Designing a minibinder against an archaeal GMP synthase

The target is glutamine-hydrolyzing GMP synthase from a Thermoproteota archaeon, possibly a single domain of it: MNKKIAILGPGGQYNHLIFRRIKELGYHAELMPLVKKTLDKIEEYDSIIIGGGPARLENNSEELKVVKELLLNEDKPVLGICLGFQAISLAYGGKLTRTQPAFGPQKIIVKEKNELFEGIPEVFLVWESHNDTVSELPKEFKVLAYAEKGHIEAAKHIKKKIYGVLFHPEVEHSQFGLKILLNFITLA

The starting binder is a 64-residue helical protein: HRTYTDAQKRRILEEALRAVGGDLIRKRDEQERLSRKLDMSEEQQVRFLEIAIDVAWKAAMANQ

Here is the predicted structure of the unmutated complex.
């Protein structure tokens, strides 16, 4: 299948790893900035990944405004990675907290069978690099997985093909990272 | 005037990462400063991130 993946990057080097992993899976990808102007091109793509970045999201952040606009008008599959998950959560009225930062290896515990984790064990080890976690998930979302230490690691929209993961599947050390990305891409 | 070779850049980055240990995110200011000092391309910055993650991962696994 000849799918096209839009990668919307708010900044930083992790988004280039996302790009490389999608290319390694054999799909066409384009890394573009997470700005309003990029939304003019979104119709050309079959699925959307919102990547990580160094910024901390605030209610008036330009990144959050762009994500809200994207989600309002978009019916394609969307995956938020790290900052992207935080942005999706905030866009739907969720909350973030800085009480459980994680930097390094983290054990993930899957709590709900789902298409994003198809063919993946209930427990696996991943790379995390974040200060903020989602402390209050929007009511439109359900939790898919937790970190062993307790914070939310993955969630999905109950009705739409919108997913979030707080860890970095694009990092080589994240077990099953390529499989998670492939499971997402095949939803389109 | 002199610029660093890719091998020299790799060695400098590896020494810096060994000095700070395994917490890559908390060293973003140092990474950015080093990137500017070495005049690193975006591709080199991504390679630096990969090395930093690998160093941090191995250190964390060794301390279990």
């Amino acid at each position: 299948m000849n799918k096209k993946i839009a990668i919307l990057g708010p900044g930083g080097q992790y988004n280039h790893l996302i790009f490389r992993r999608i290319k390694e899976l054999g799909y066409h990808a384009e890394l573009m900035p997470l700005v309003k102007k990029t939304l003019d091109k979104i119709e050309e793509y079959d699925s959307i990944i919102i990547g990580g970045g160094p910024a901390r999201l605030e209610n008036n952040s330009e990144e959050l405004k762009v994500v809200k606009e994207l989600l309002l008008n978009e019916d394609k599959p969307v995956l938020g990675i790290c900052l992207g998950f935080q942005a999706i959560s905030l866009a739907y009225g969720g909350k973030l907290t800085r009480t459980q930062p994680a930097f390094g290896p983290q054990k993930i515990i899957v709590k709900e069978k789902n298409e994003l984790f198809e063919g993946i064990p209930e427990v696996f080890l991943v790379w995390e690099s974040h200060n903020d976690t989602v402390s209050e998930l929007p009511k439109e979302f359900k939790v898919l997985a937790y970190a062993e230490k307790g914070h939310i690691e993955a969630a999905k929209h109950i009705k739409k093909k919108i997913y979030g993961v707080l860890f970095h599947p694009e990092v080589e050390h994240s077990q099953f990272g390529l499989k998670i990305l492939l499971n997402f891409i095949t939803l389109a | 005037h002199r610029t660093y070779t890719d091998a020299q850049k790799r060695r400098i980055l590896e020494e810096a990462l060994r000095a700070v240990g395994g917490d890559l995110i908390r060293k973003r200011d140092e990474q950015e400063r080093l990137s500017r000092k070495l005049d690193m391309s975006e591709e080199q910055q991504v390679r630096f991130l990969e090395i930093a993650i690998d160093v941090a991962w191995k250190a964390a696994m060794a301390n279990q």

The site combines a helical patch (target Q13, Y14, H16, L17, R20, R21) with strands and loops bearing F103, P105, L125, W127, V171 and H173. The binder lays its third helix across both, while its second helix reaches target F103 and P54. All structures and binding outcomes here come from computational prediction, not measurement. Each mutant is made from, and compared with, the template: the best design so far. Changes always refer to binder residues.

Mutant 1. The predicted outcome for D23Y+E50W is a large loss. Loop residue D23 has no steady target contact, whereas E50, in helix 3, lies against target L17 and forms a salt bridge with R20. Tryptophan cannot supply that charge, which may matter, but the mutant has no reliable pose and neither change is tested alone.

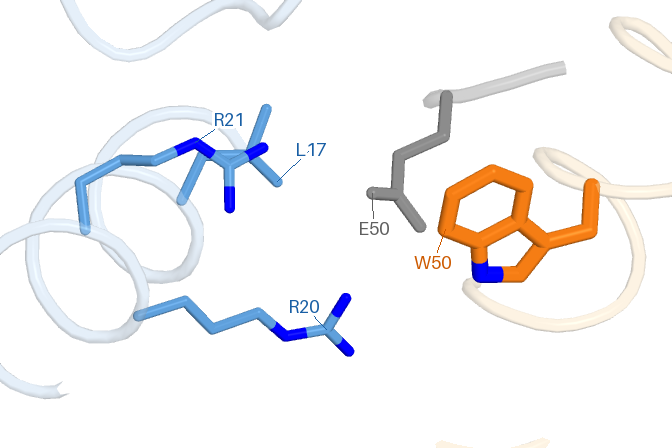
E50W, overlaid on the template's pose near target L17, R20 and R21, with the old side chain gray, the new one orange and target residues blue. Only one of the repeated predictions is pictured each time, with dashes for its possible hydrogen bonds; some don't hold up in repeat predictions, and the text doesn't count them.

Mutant 2. The I53W+A56F complex is predicted to hold together far less tightly than the template's. In helix 3, I53 fits against target Y14, W127 and V171, and A56 against W127. Two added aromatic side chains may overcrowd this surface, though the model finds no convincing placement to inspect.

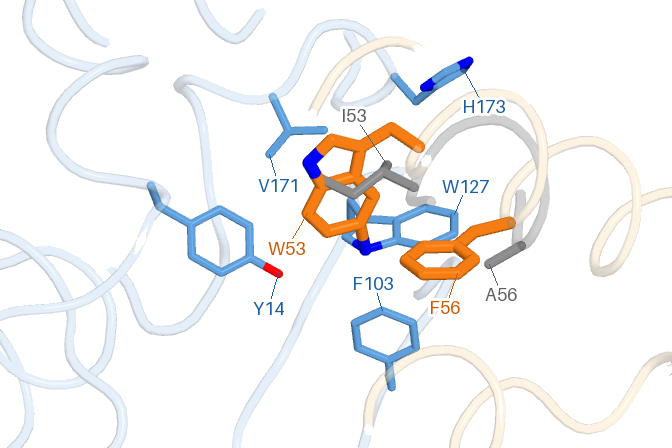
I53W+A56F beside target Y14, F103, W127, V171 and H173.

Mutant 3. After L24I, computed binding remains comparable. Neither isomer at this helix 2 position touches the target steadily, so moving the side chain's branch point presumably matters little.

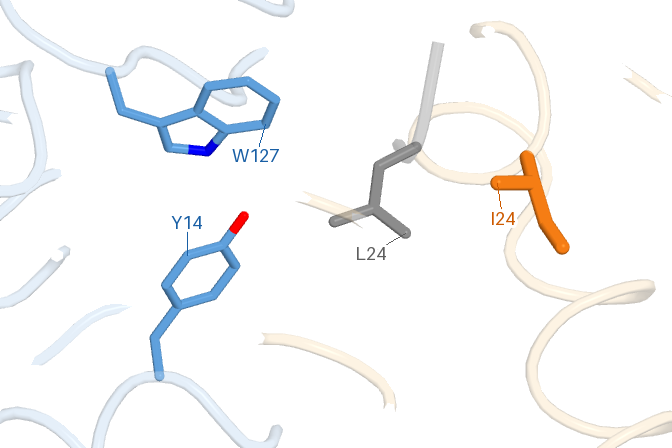
L24I near target Y14 and W127.

Mutant 4. The predicted affinity of A56Y comes out even with the template's. Tyrosine keeps alanine's contact with target W127, adds F103 and G104, and hydrogen-bonds to the F103 backbone. Position 56 therefore has room for a ring, which casts suspicion on I53W in mutant 2, but extra contacts need not bring a gain.

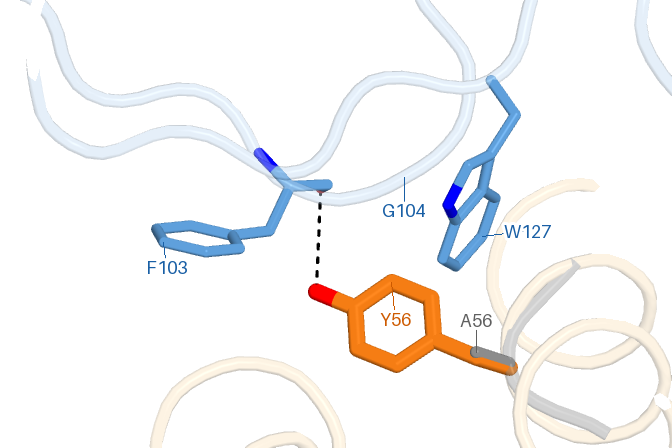
A56Y with target F103, G104 and W127.

Mutant 5. In modelled binding, D23H+M61Y is impaired. Position 23 stays clear of the target, while Y61, late in helix 3, extends methionine's contact with target P105 to L125. Binder V46 gains target R20, but binder Q45 loses its hydrogen bond to Q13. That loss may contribute; the two changes cannot be separated.

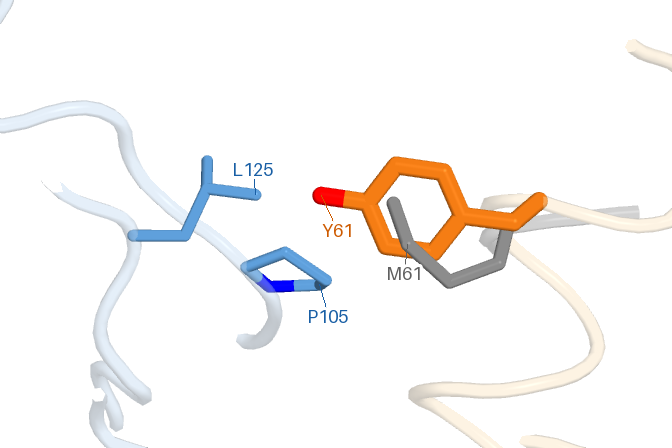
M61Y beside target P105 and L125.

Mutant 6. Introducing E43W compromises the predicted affinity. The helix 3 glutamate only grazes target R20, and tryptophan finds no steady partner. Perhaps a negative charge near that arginine helps even without a close salt bridge.

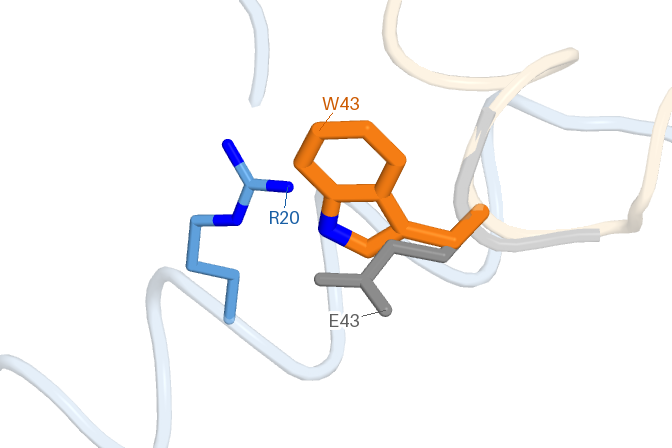
E43W near target R20.

Mutant 7. The computed result for R28D is a wash. In helix 2, arginine rests against target P54, which the shorter aspartate just brushes. Since even charge reversal is tolerated, this contact appears to contribute little.

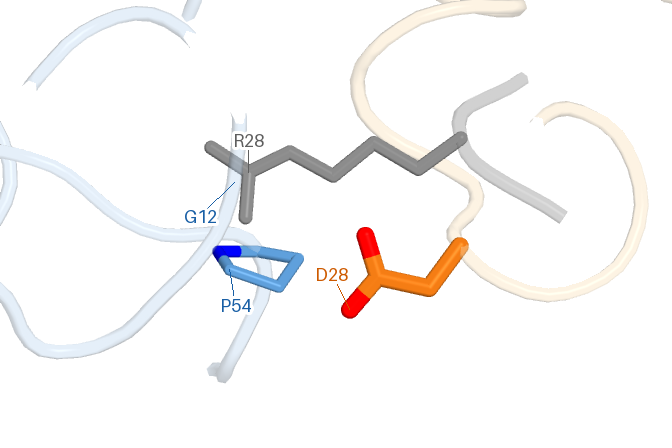
R28D near target G12 and P54, with the old binder overlaid on the new pose.

Mutant 8. R28M is predicted to bind about as tightly as the template. Its nonpolar side chain trades target P54 for W127. Binder L24 replaces R26 against target F103, and binder Q31 hydrogen-bonds to Q13 while Q45 loses its packing there. Helix 2 seems to have several comparable arrangements.

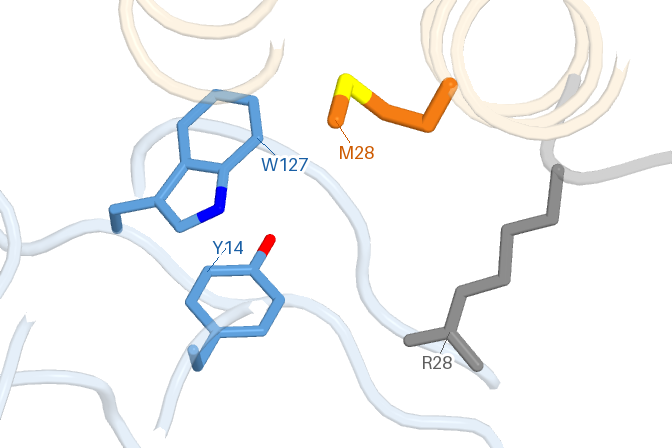
R28M near target Y14 and W127, with the old binder overlaid on the new pose.

Mutant 9. With I25L, expected binding stays much the same. This helix 2 side chain moves from target F103 to W127, exchanging one aromatic partner for another that plausibly suits it equally well.

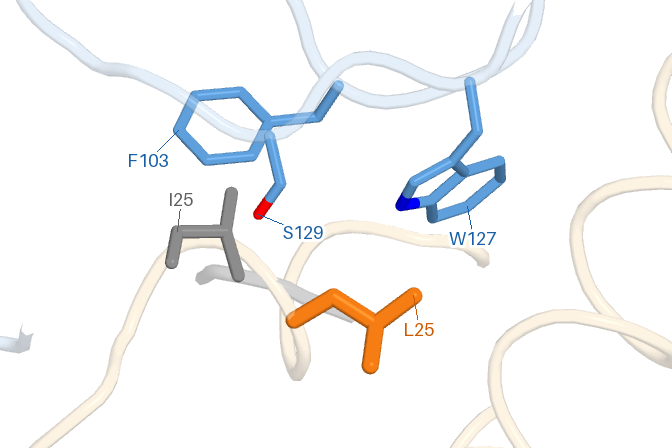
I25L with target F103, W127 and S129.

Mutant 10. Set against the template, R28Q comes out level in predicted affinity. Neutral glutamine only skims target P54, where arginine makes fuller contact. This template seems indifferent to the charge at position 28.

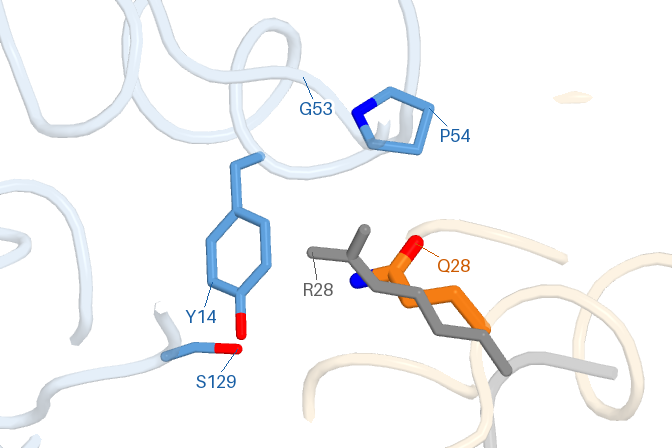
R28Q near target Y14, G53, P54 and S129.

Mutant 11. Predicted binding of K9M is greatly improved. Neither residue at this helix 1 position contacts the target steadily, and binder R28 loses P54, so the contacts do not explain the result. Methionine might favor the binder's own fold, but that is conjecture. K9M enters the template.

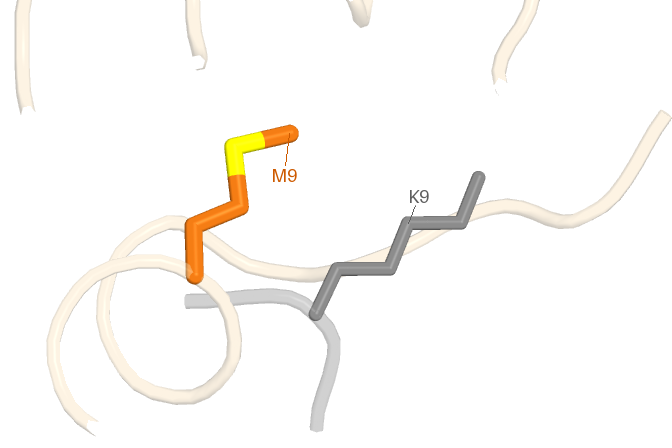
K9M, with the old binder overlaid on the new pose and no target residue close enough to draw.

Mutant 12. Introduced into the new template, A60V conserves the computed affinity. Both small nonpolar residues meet target P105 from the far end of helix 3, and the added bulk finds no new partner.

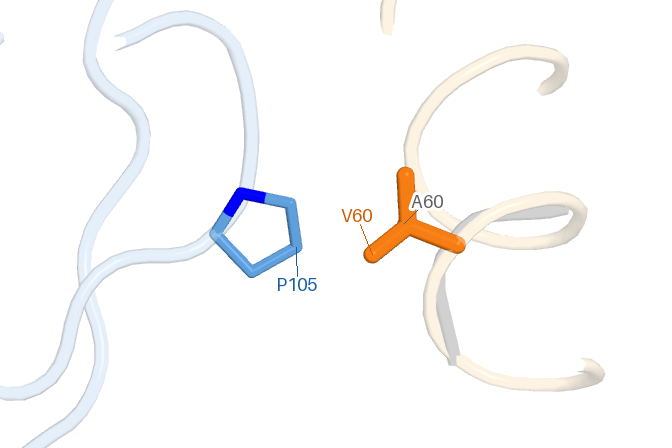
A60V against target P105.

Mutant 13. For I53M+W57F, the prediction is a heavy loss. M53 retains target Y14, W127 and V171. In helix 3, W57 spans target P105, L125, V126, W127 and H173, but phenylalanine misses V126 and W127. Helix 2 also rearranges, and binder M61 loses the contact with L125 that it has in this template. The smaller ring is a plausible cause, though M53 may share responsibility.

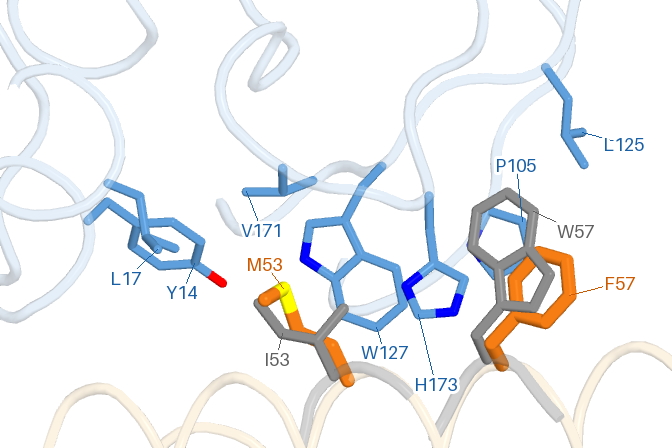
I53M+W57F among target Y14, L17, P105, L125, W127, V171 and H173.

Mutant 14. W57E is predicted to bind far less tightly than the template. Glutamate keeps only target W127 and H173; binder I53 gains H173, and M61 again loses L125. This single change suggests that the largely nonpolar surface needs tryptophan's broad ring and is poorly served by a carboxylate.

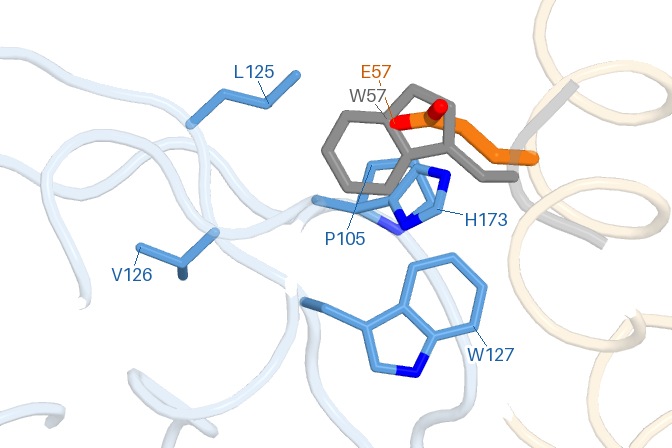
W57E with target P105, L125, V126, W127 and H173.

Mutant 15. After Q31Y, modelled binding improves. The helix 2 glutamine has no steady contact, whereas tyrosine meets target F103. Binder I25 shifts from W127 to P101, and R28 replaces R26 on F103 while hydrogen-bonding to target N131. The aromatic pairing, the resettled helix or both may account for the gain. Q31Y joins the template.

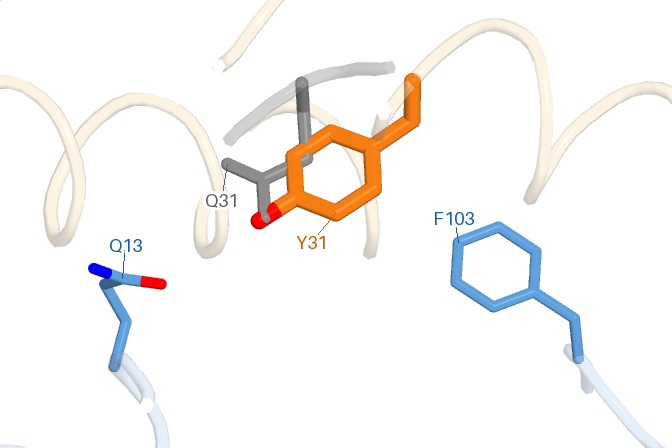
Q31Y near target Q13 and F103.

Mutant 16. The predicted affinity of K27G+I53V comes out ahead. Glycine removes lysine's helix 2 contact with target F103, and valine keeps W127 and H173 while giving up Y14 and V171. Binder Y31 also leaves F103, but R28 gains a hydrogen bond to the target A102 backbone. Smaller side chains may let the helices seat better, although neither change can be credited alone. Both are carried forward.

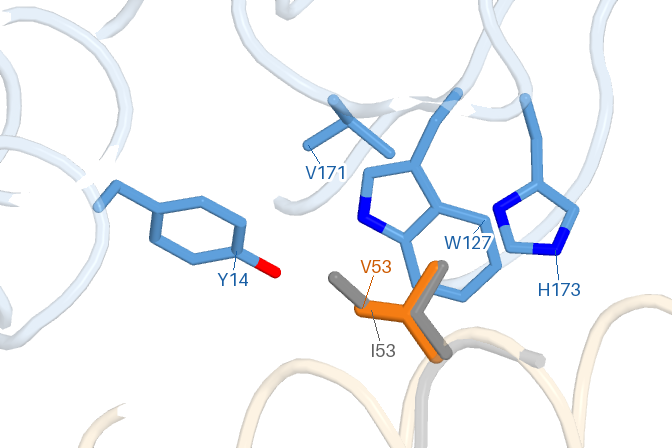
I53V with target Y14, W127, V171 and H173.

Mutant 17. Computed binding of I25Y+L49F is weakened. Y25 keeps target P101 but loses A102, while F49, in helix 3, adds L17 to leucine's contacts with Q13 and Y14. Binder R28 loses its hydrogen bonds to the A102 and H130 backbones, and E42 loses its bond to H16. The added bulk may displace these polar pairs, with either change potentially responsible.

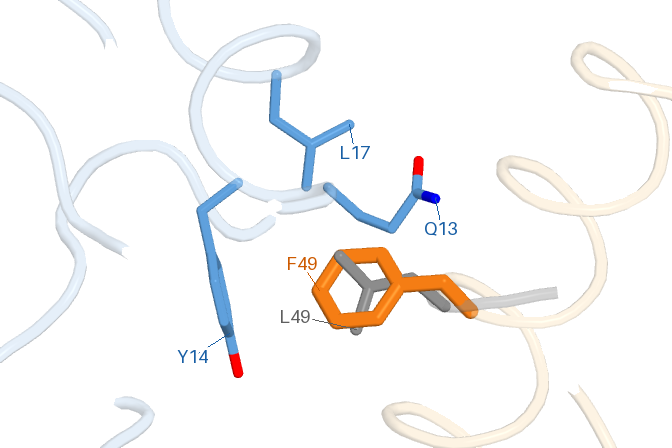
L49F beside target Q13, Y14 and L17.

The best design is mutant 16, which carries K9M+K27G+Q31Y+I53V and is predicted, with a confidently modelled interface, to bind far better than the start: HRTYTDAQMRRILEEALRAVGGDLIRGRDEYERLSRKLDMSEEQQVRFLEIAVDVAWKAAMANQ

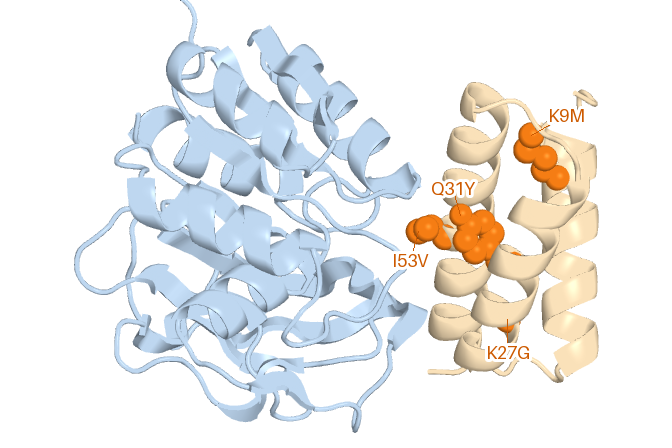
The final complex, with the target pale blue, the binder pale orange and side chains that differ from the start as orange spheres.

The predictions favor an interface carried by helix 3. The clearest preference is tryptophan at binder position 57, covering target P105, L125, V126, W127 and H173. Around it, the best model has compact valine at 53, small residues at 56 and 60 (where tyrosine and valine, respectively, are tolerated), and methionine at 61. Aliphatic V46 and L49 cover the target's helical patch. Polar pairs flank this core: binder E42 with target H16, Q45 with Q13, E50 with R20, and D54 with H173.

Helix 2 is more adaptable. The favored version combines I25, G27 and Y31 with R28, which hydrogen-bonds to target A102, H130 and N131, although arginine is dispensable in the starting pose. Methionine at 9 is strongly favored despite lying outside the interface.

The predictions argue against replacing W57 with a smaller or charged residue and against trading E43 for tryptophan. Less certainly, since these changes come in pairs, they discourage giving up E50 or adding bulk at 25, 49, 53 or 61. Extra contacts alone do not ensure better predicted binding to this target.